# A minibinder for a DUF3903 domain, edit by edit

The surface this binder covers is a largely hydrophobic patch where a helix lies alongside a set of strands, with lysines around the rim. It belongs to a DUF3903 domain-containing protein from Bacillaceae, and the binder is a helical miniprotein of 88 residues. Every structure and outcome here is predicted by computation rather than measured.

Target sequence: MKQYIFTFSTHHQQPVIWEEAIIADGMMDACIKAKKLCRQYEREKQIPIRIQYKGVRYCNEDIA

Starting binder: PSLKELKRMLDNLKAEDDIGKMALFGGIKNYLDRMMRKTDSKALRKVSEEMARVFFAWVFDPSSVSFASIYKISKKALNVLEREEAKQ

The predicted pose of the binder on its target:
Amino acid sequence: MKQYIFTFSTHHQQPVIWEEAIIADGMMDACIKAKKLCRQYEREKQIPIRIQYKGVRYCNEDIA
Amino acid sequence: PSLKELKRMLDNLKAEDDIGKMALFGGIKNYLDRMMRKTDSKALRKVSEEMARVFFAWVFDPSSVSFASIYKISKKALNVLEREEAKQ
Repeated sequence: MKQYIFTFSTHHQQPVIWEEAIIADGMMDACIKAKKLCRQYEREKQIPIRIQYKGVRYCNEDIA
Repeated sequence: PSLKELKRMLDNLKAEDDIGKMALFGGIKNYLDRMMRKTDSKALRKVSEEMARVFFAWVFDPSSVSFASIYKISKKALNVLEREEAKQ
């Protein structure tokens, strides 16, 4: 199982920047989920939000 | 789609609109996913991650991604797929 990590930021000269981890089967699934989350934030914040892909992390059950 | 069909799509990529270009990425990704389920390969994992980087950059910030970048990663991915399939 993969976690796709995206950086979300507001379109301002002083942007608010944060990360979201999205569990998805692949990059198409991750893209759909990321856009959906982005639209939710844009509605809540009433400002445009930019998405940037950061990386992928594998969900490992070895962590105790 | 077969690797031969995907290679043909790559040869015509200049003439394709964004939908056609995304169809190539989808086809390559589907092929990668099928092979990665059958084969544990560092090369396949590496090119899958590189392809994801270009894909997400393209979808979220199209002005940041050139045609040359899209062509280059697509060609690299197909070359890796061809090499790994030959080992089967």

At the start, binder helix 3 supplies most of the contacts, with helix 2 alongside. Each variant is built on and compared with the template, meaning the best design so far.

## The end of helix 3 and the loop before the helix

Q: What does F60V do at the end of helix 3?

A: The predicted effect is strongly negative. Binder Phe60 nestles among target Phe6, Cys31, Lys35 and Ile51, and with valine the complex cannot be modelled reliably. The smaller side chain probably leaves that hollow underfilled.

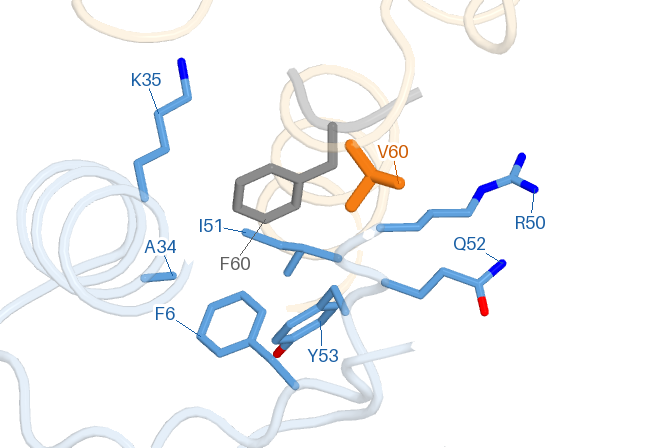
F60V overlaid on the earlier pose, with the old side chain gray, the new one orange, and target residues including Phe6, Lys35 and Ile51 blue. Here and below, any dashes link polar atoms that lie close in one sampled model; the description keeps to bonds found in a majority of the models.

Q: How does D40G fare in the loop leading into helix 3?

A: Its predicted effect is positive, and it becomes the template. Neither residue keeps in contact with the target, but binder Val59 gains a backbone hydrogen bond to target Lys35. Glycine's flexibility may help the helix settle.

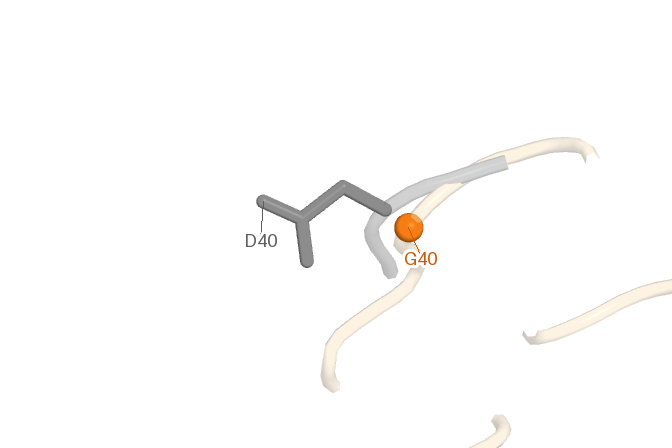
D40G with the old binder overlaid on the new pose and no target residue nearby.

## Helix 2

Q: What follows from D33Q in helix 2?

A: A large negative effect is predicted. Binder Asp33 only grazes target Lys2, yet glutamine leaves the binder without a dependable placement. Losing a negative charge near that lysine may matter more than the light contact suggests.

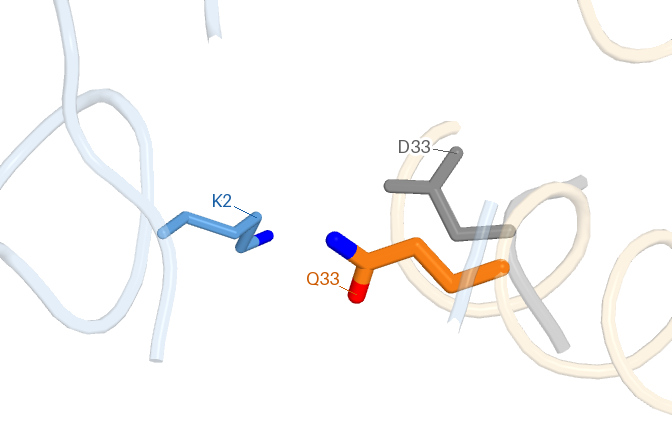
D33Q overlaid on the earlier pose, beside target Lys2.

Q: And F25V+K29M, on the same helix?

A: Together they have a negative predicted effect. Binder Phe25 rests against target Met27, a contact valine loses, while Met29 touches Met27 as the lysine did. Helix 3 gains some packing but loses hydrogen bonds to target Tyr53 and Lys35. Neither edit can be blamed alone.

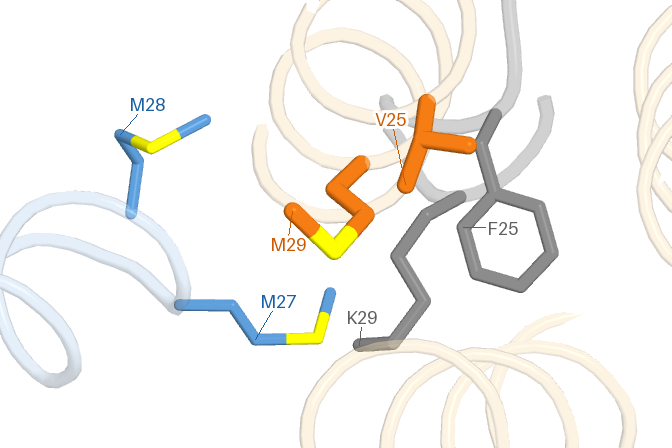
F25V+K29M beside target Met27 and Met28.

## Along helix 3

Q: What happens with M51V+V59A, two smaller side chains in helix 3?

A: The predicted effect is positive, and both edits join the template. Binder position 51 has no lasting target contact before or after. Ala59 gives up valine's packing against target Cys31 but keeps the backbone hydrogen bond to Lys35, and binder Phe55 now reaches Cys31. Less bulk may allow a closer fit, though the credit belongs to the pair.

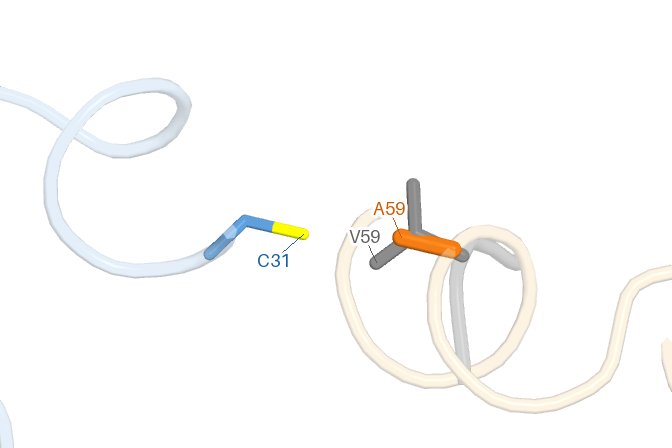
V59A beside target Cys31.

Q: How does F60L compare with this template?

A: It has a strongly negative predicted effect. Like phenylalanine, leucine touches target Phe6, Lys35 and Ile51, but it trades Ala34 for Cys31, which binder Phe55 stops touching. The site seems to care about shape as well as hydrophobicity.

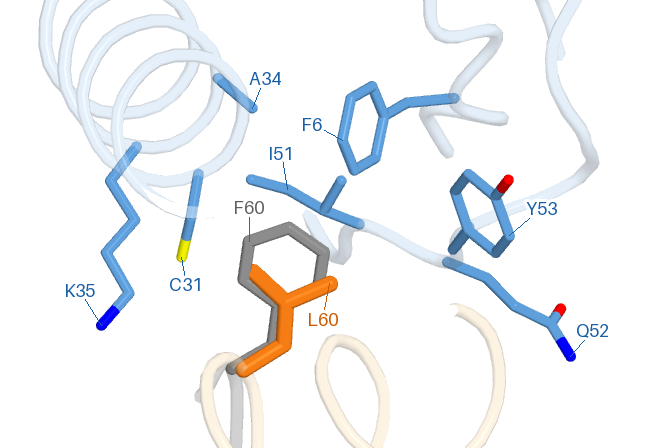
F60L among target Phe6, Cys31, Lys35 and Ile51.

Q: What about A52M+F60D, both in helix 3?

A: The prediction is strongly negative. The binder docks differently: Met52 lacks alanine's contact with target Tyr53, and Asp60 merely brushes target Val56 and Tyr58. Burying a charge in the phenylalanine's place would probably be costly, but the methionine may contribute too.

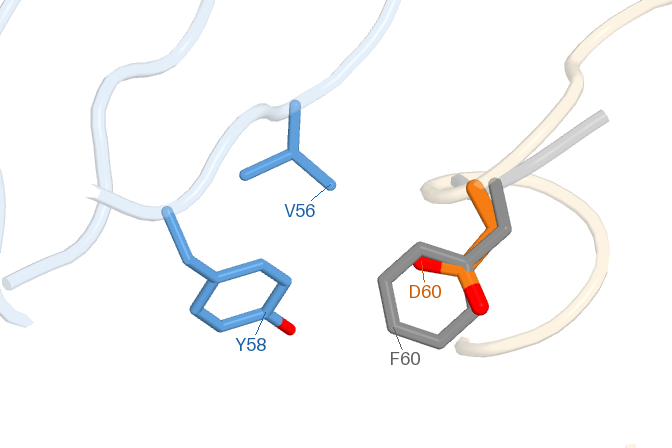
F60D near target Val56 and Tyr58, with the old binder overlaid on the new pose.

Q: What does F56I do, one turn before position 60?

A: Its predicted effect is large and negative. Binder Phe56 spans target Tyr4, Phe6 and Tyr53 on the strands and Met27, Ala30 and Cys31 on the helix. No trustworthy arrangement emerges with isoleucine, whose branched shape probably cannot bridge the two sides.

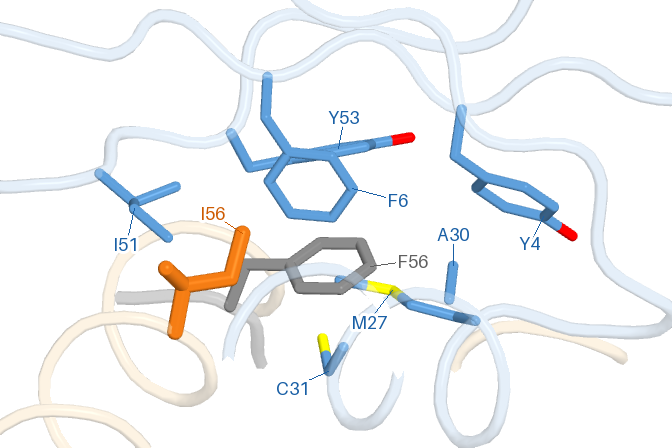
F56I among target Tyr4, Phe6, Met27, Cys31 and Tyr53.

## Facing the target's helix

Q: How does K29R fare in helix 2?

A: The predicted effect is strongly negative. Binder Lys29 leans on target Met27, close to the like charge of target Lys2. Arginine keeps the Met27 contact and is also positive, so the contacts do not explain so large a drop.

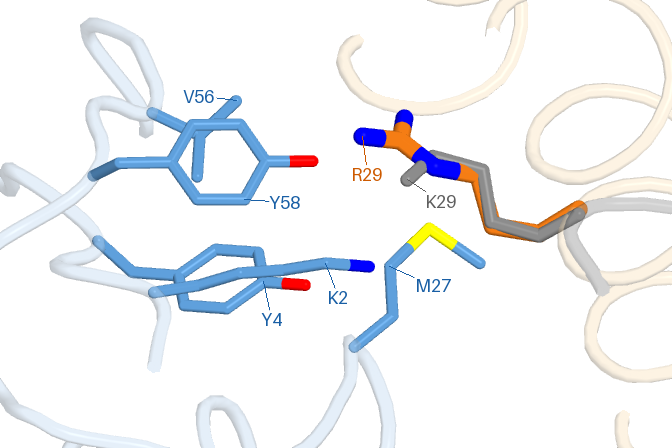
K29R near target Lys2, Tyr4 and Met27.

Q: What comes of F60M, a flexible side chain at the end of helix 3?

A: A strongly negative effect is predicted. Methionine reaches target Phe6, Cys31, Lys35 and Ile51, just as leucine does, and likewise misses Ala34. Together these variants suggest that the flat aromatic ring itself matters.

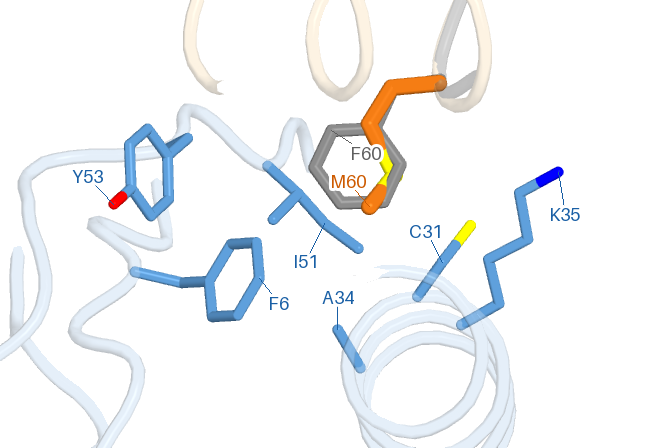
F60M among target Phe6, Cys31, Ala34, Lys35 and Ile51.

Q: And A59E, next door?

A: Here the predicted effect is negative. Alanine's backbone hydrogen bond to target Lys35 gives way to a different pose, in which Glu59 forms a salt bridge with target Lys2 and hydrogen bonds with Tyr4, Tyr53 and Val56. One well-connected residue apparently does not make up for leaving the template's arrangement.

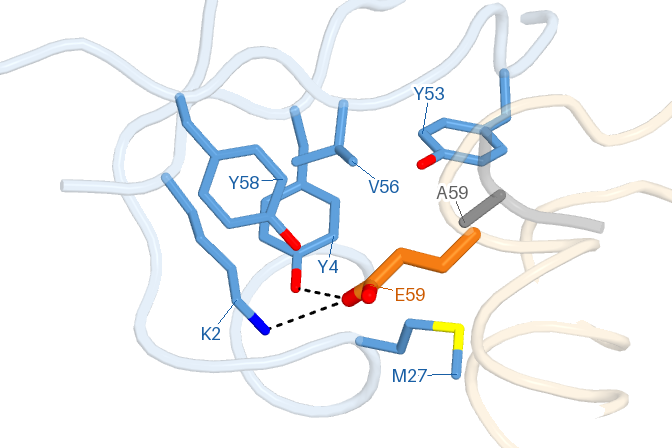
A59E near target Lys2, Tyr4, Tyr53 and Val56, with the old binder overlaid on the new pose.

Q: What does M22Y+A59Y do, with a tyrosine each in helices 2 and 3?

A: The pair's predicted effect is negative. Binder Tyr22 lies against target Met28 as methionine did, while Tyr59 touches target Cys31 but loses the backbone hydrogen bond to Lys35. That loss may contribute, though the edits cannot be separated.

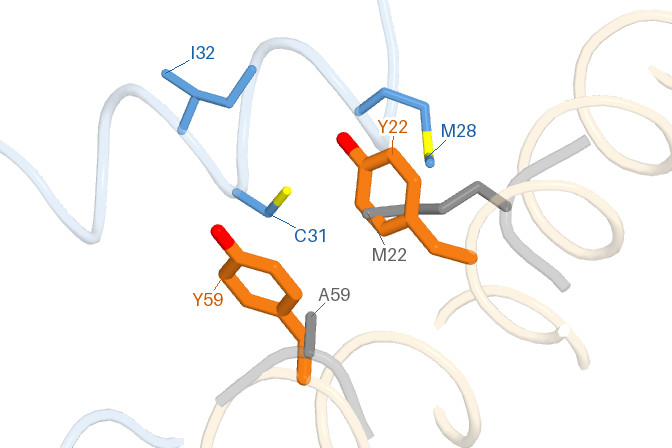
M22Y+A59Y beside target Met28, Cys31 and Ile32.

Q: How about I19M, early in helix 2?

A: The predicted effect is neutral, and the template stays. Neither side chain holds a contact with the target, which fits the lack of change.

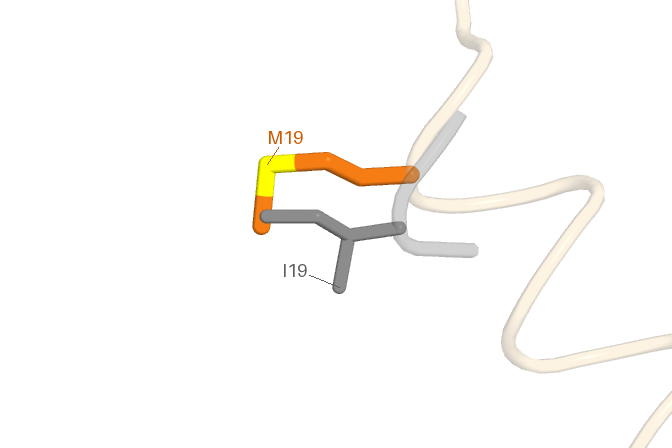
I19M with no target residue close enough to draw.

## The middle of helix 3

Q: What happens when F56Y adds a hydroxyl to the ring?

A: The effect is predicted to be strongly negative. The binder shifts, and Tyr56 keeps none of phenylalanine's contacts between the target's helix and strands. That pocket may lack the room or the polar partner a hydroxyl needs.

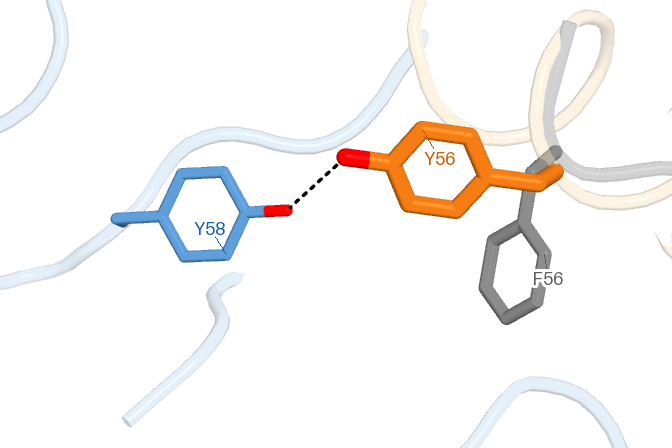
F56Y near target Tyr58, with the old binder overlaid on the new pose.

Q: How does the neighbouring edit F55M fare?

A: It too has a large negative predicted effect. Binder Phe55 covers target Met27, Met28 and Cys31, and with methionine the docking becomes uncertain. A rigid ring probably covers this helical surface better than a flexible chain.

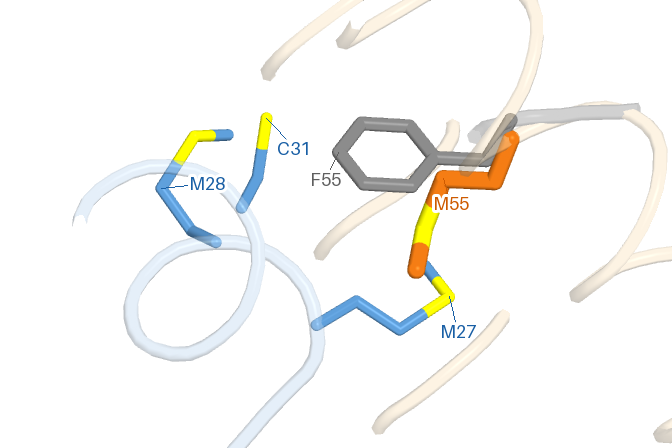
F55M overlaid on the earlier pose, beside target Met27, Met28 and Cys31.

Q: What about E49L, earlier in the helix?

A: The predicted effect is strongly negative. Binder Glu49 hydrogen bonds to target Tyr53, whereas leucine can only lie against it. The salt bridge from binder Asp33 to target Lys2 also disappears, as does binder Phe55's contact with target Cys31. Hydrophobic contact seems a poor substitute for the polar link.

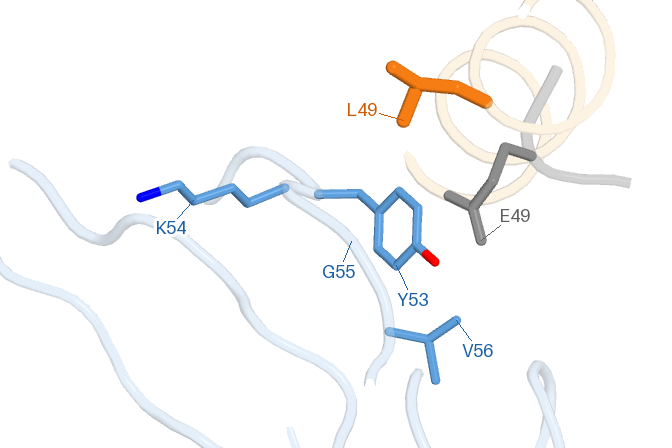
E49L beside target Tyr53, Lys54, Gly55 and Val56.

## The rim and beyond

Q: What does K29D, a charge reversal in helix 2, do?

A: Its predicted effect is strongly positive, and it enters the template. Asp29 still touches target Met27 and now hydrogen bonds to its backbone, while the positive charge beside target Lys2 is gone. Binder Phe25 and Val51 also close onto Met27, though Phe60 loses target Ala34. Aspartate plausibly both relieves repulsion and caps the start of the target's helix, where backbone NH groups lack partners.

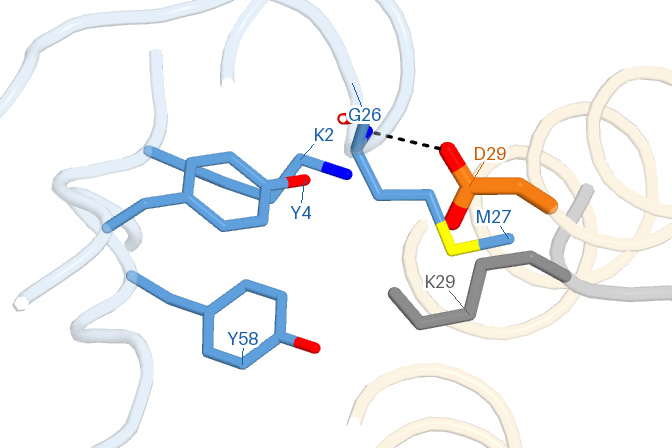
K29D near target Lys2, Gly26 and Met27.

Q: How does S48N fare in helix 3?

A: The prediction is essentially unchanged, so the edit is not kept. Binder Ser48 just skims target Tyr58, and asparagine forms a hydrogen bond with it. At the rim, that bond may simply replace one to water.

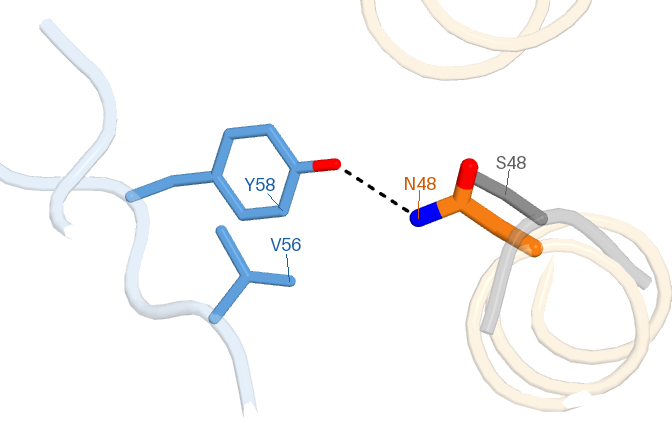
S48N beside target Val56 and Tyr58.

Q: What does E5D do in helix 1?

A: A neutral effect is predicted, and the template stands. Neither acidic side chain engages the target. Binder Arg53 loses its hydrogen bond to the backbone of target Lys54, with no evident cost.

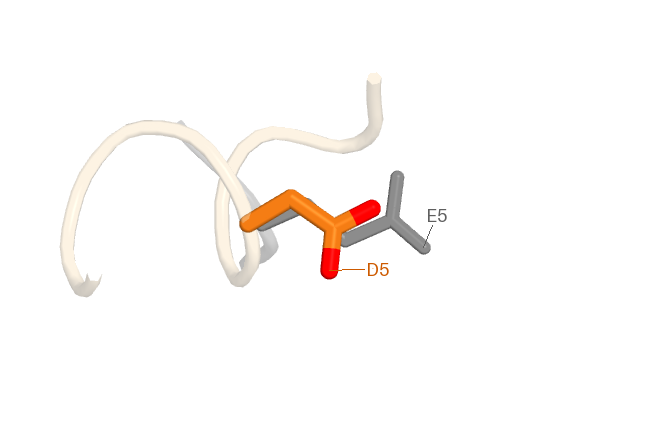
E5D with no target residue close enough to draw.

## What this target wants from a binder

The best design carries K29D+D40G+M51V+V59A. Its predicted effect relative to the start is strongly positive, and its interface is modelled with confidence.

Final binder: PSLKELKRMLDNLKAEDDIGKMALFGGIDNYLDRMMRKTGSKALRKVSEEVARVFFAWAFDPSSVSFASIYKISKKALNVLEREEAKQ

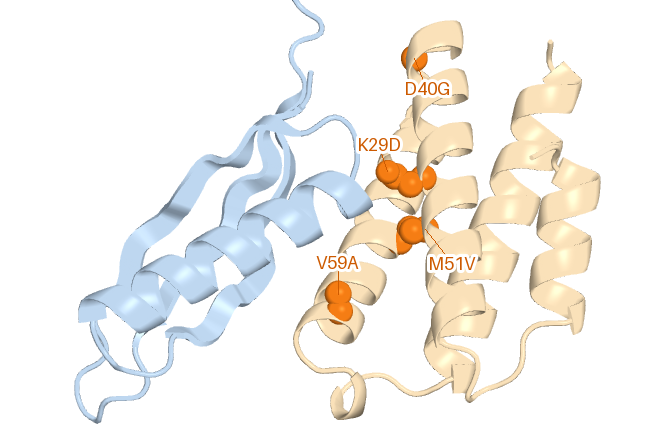
The whole final complex, with the target pale blue, the binder pale orange, and side chains that differ from the start as orange spheres.

The predictions favor a core of three phenylalanines on binder helix 3. Phe55 covers the target's helix, Phe56 sits between helix and strands, and Phe60 meets target Phe6, Lys35 and Ile51. Every replacement tried at these positions is strongly unfavorable, even leucine at 60 or tyrosine at 56.

Around that core, they favor acidic side chains with specific partners: binder Asp29 at the backbone of target Met27, binder Asp33 with target Lys2, and binder Glu49 with target Tyr53. Within the binder, they also prefer glycine at loop position 40 and, as a pair, the smaller Val51 and Ala59.

The modelled results argue against a positive charge at binder position 29, against neutralizing 33 or 49, and against glutamate or possibly a bulky ring at 59. Added contacts alone do not make a better predicted binder, particularly when they come with a change of pose.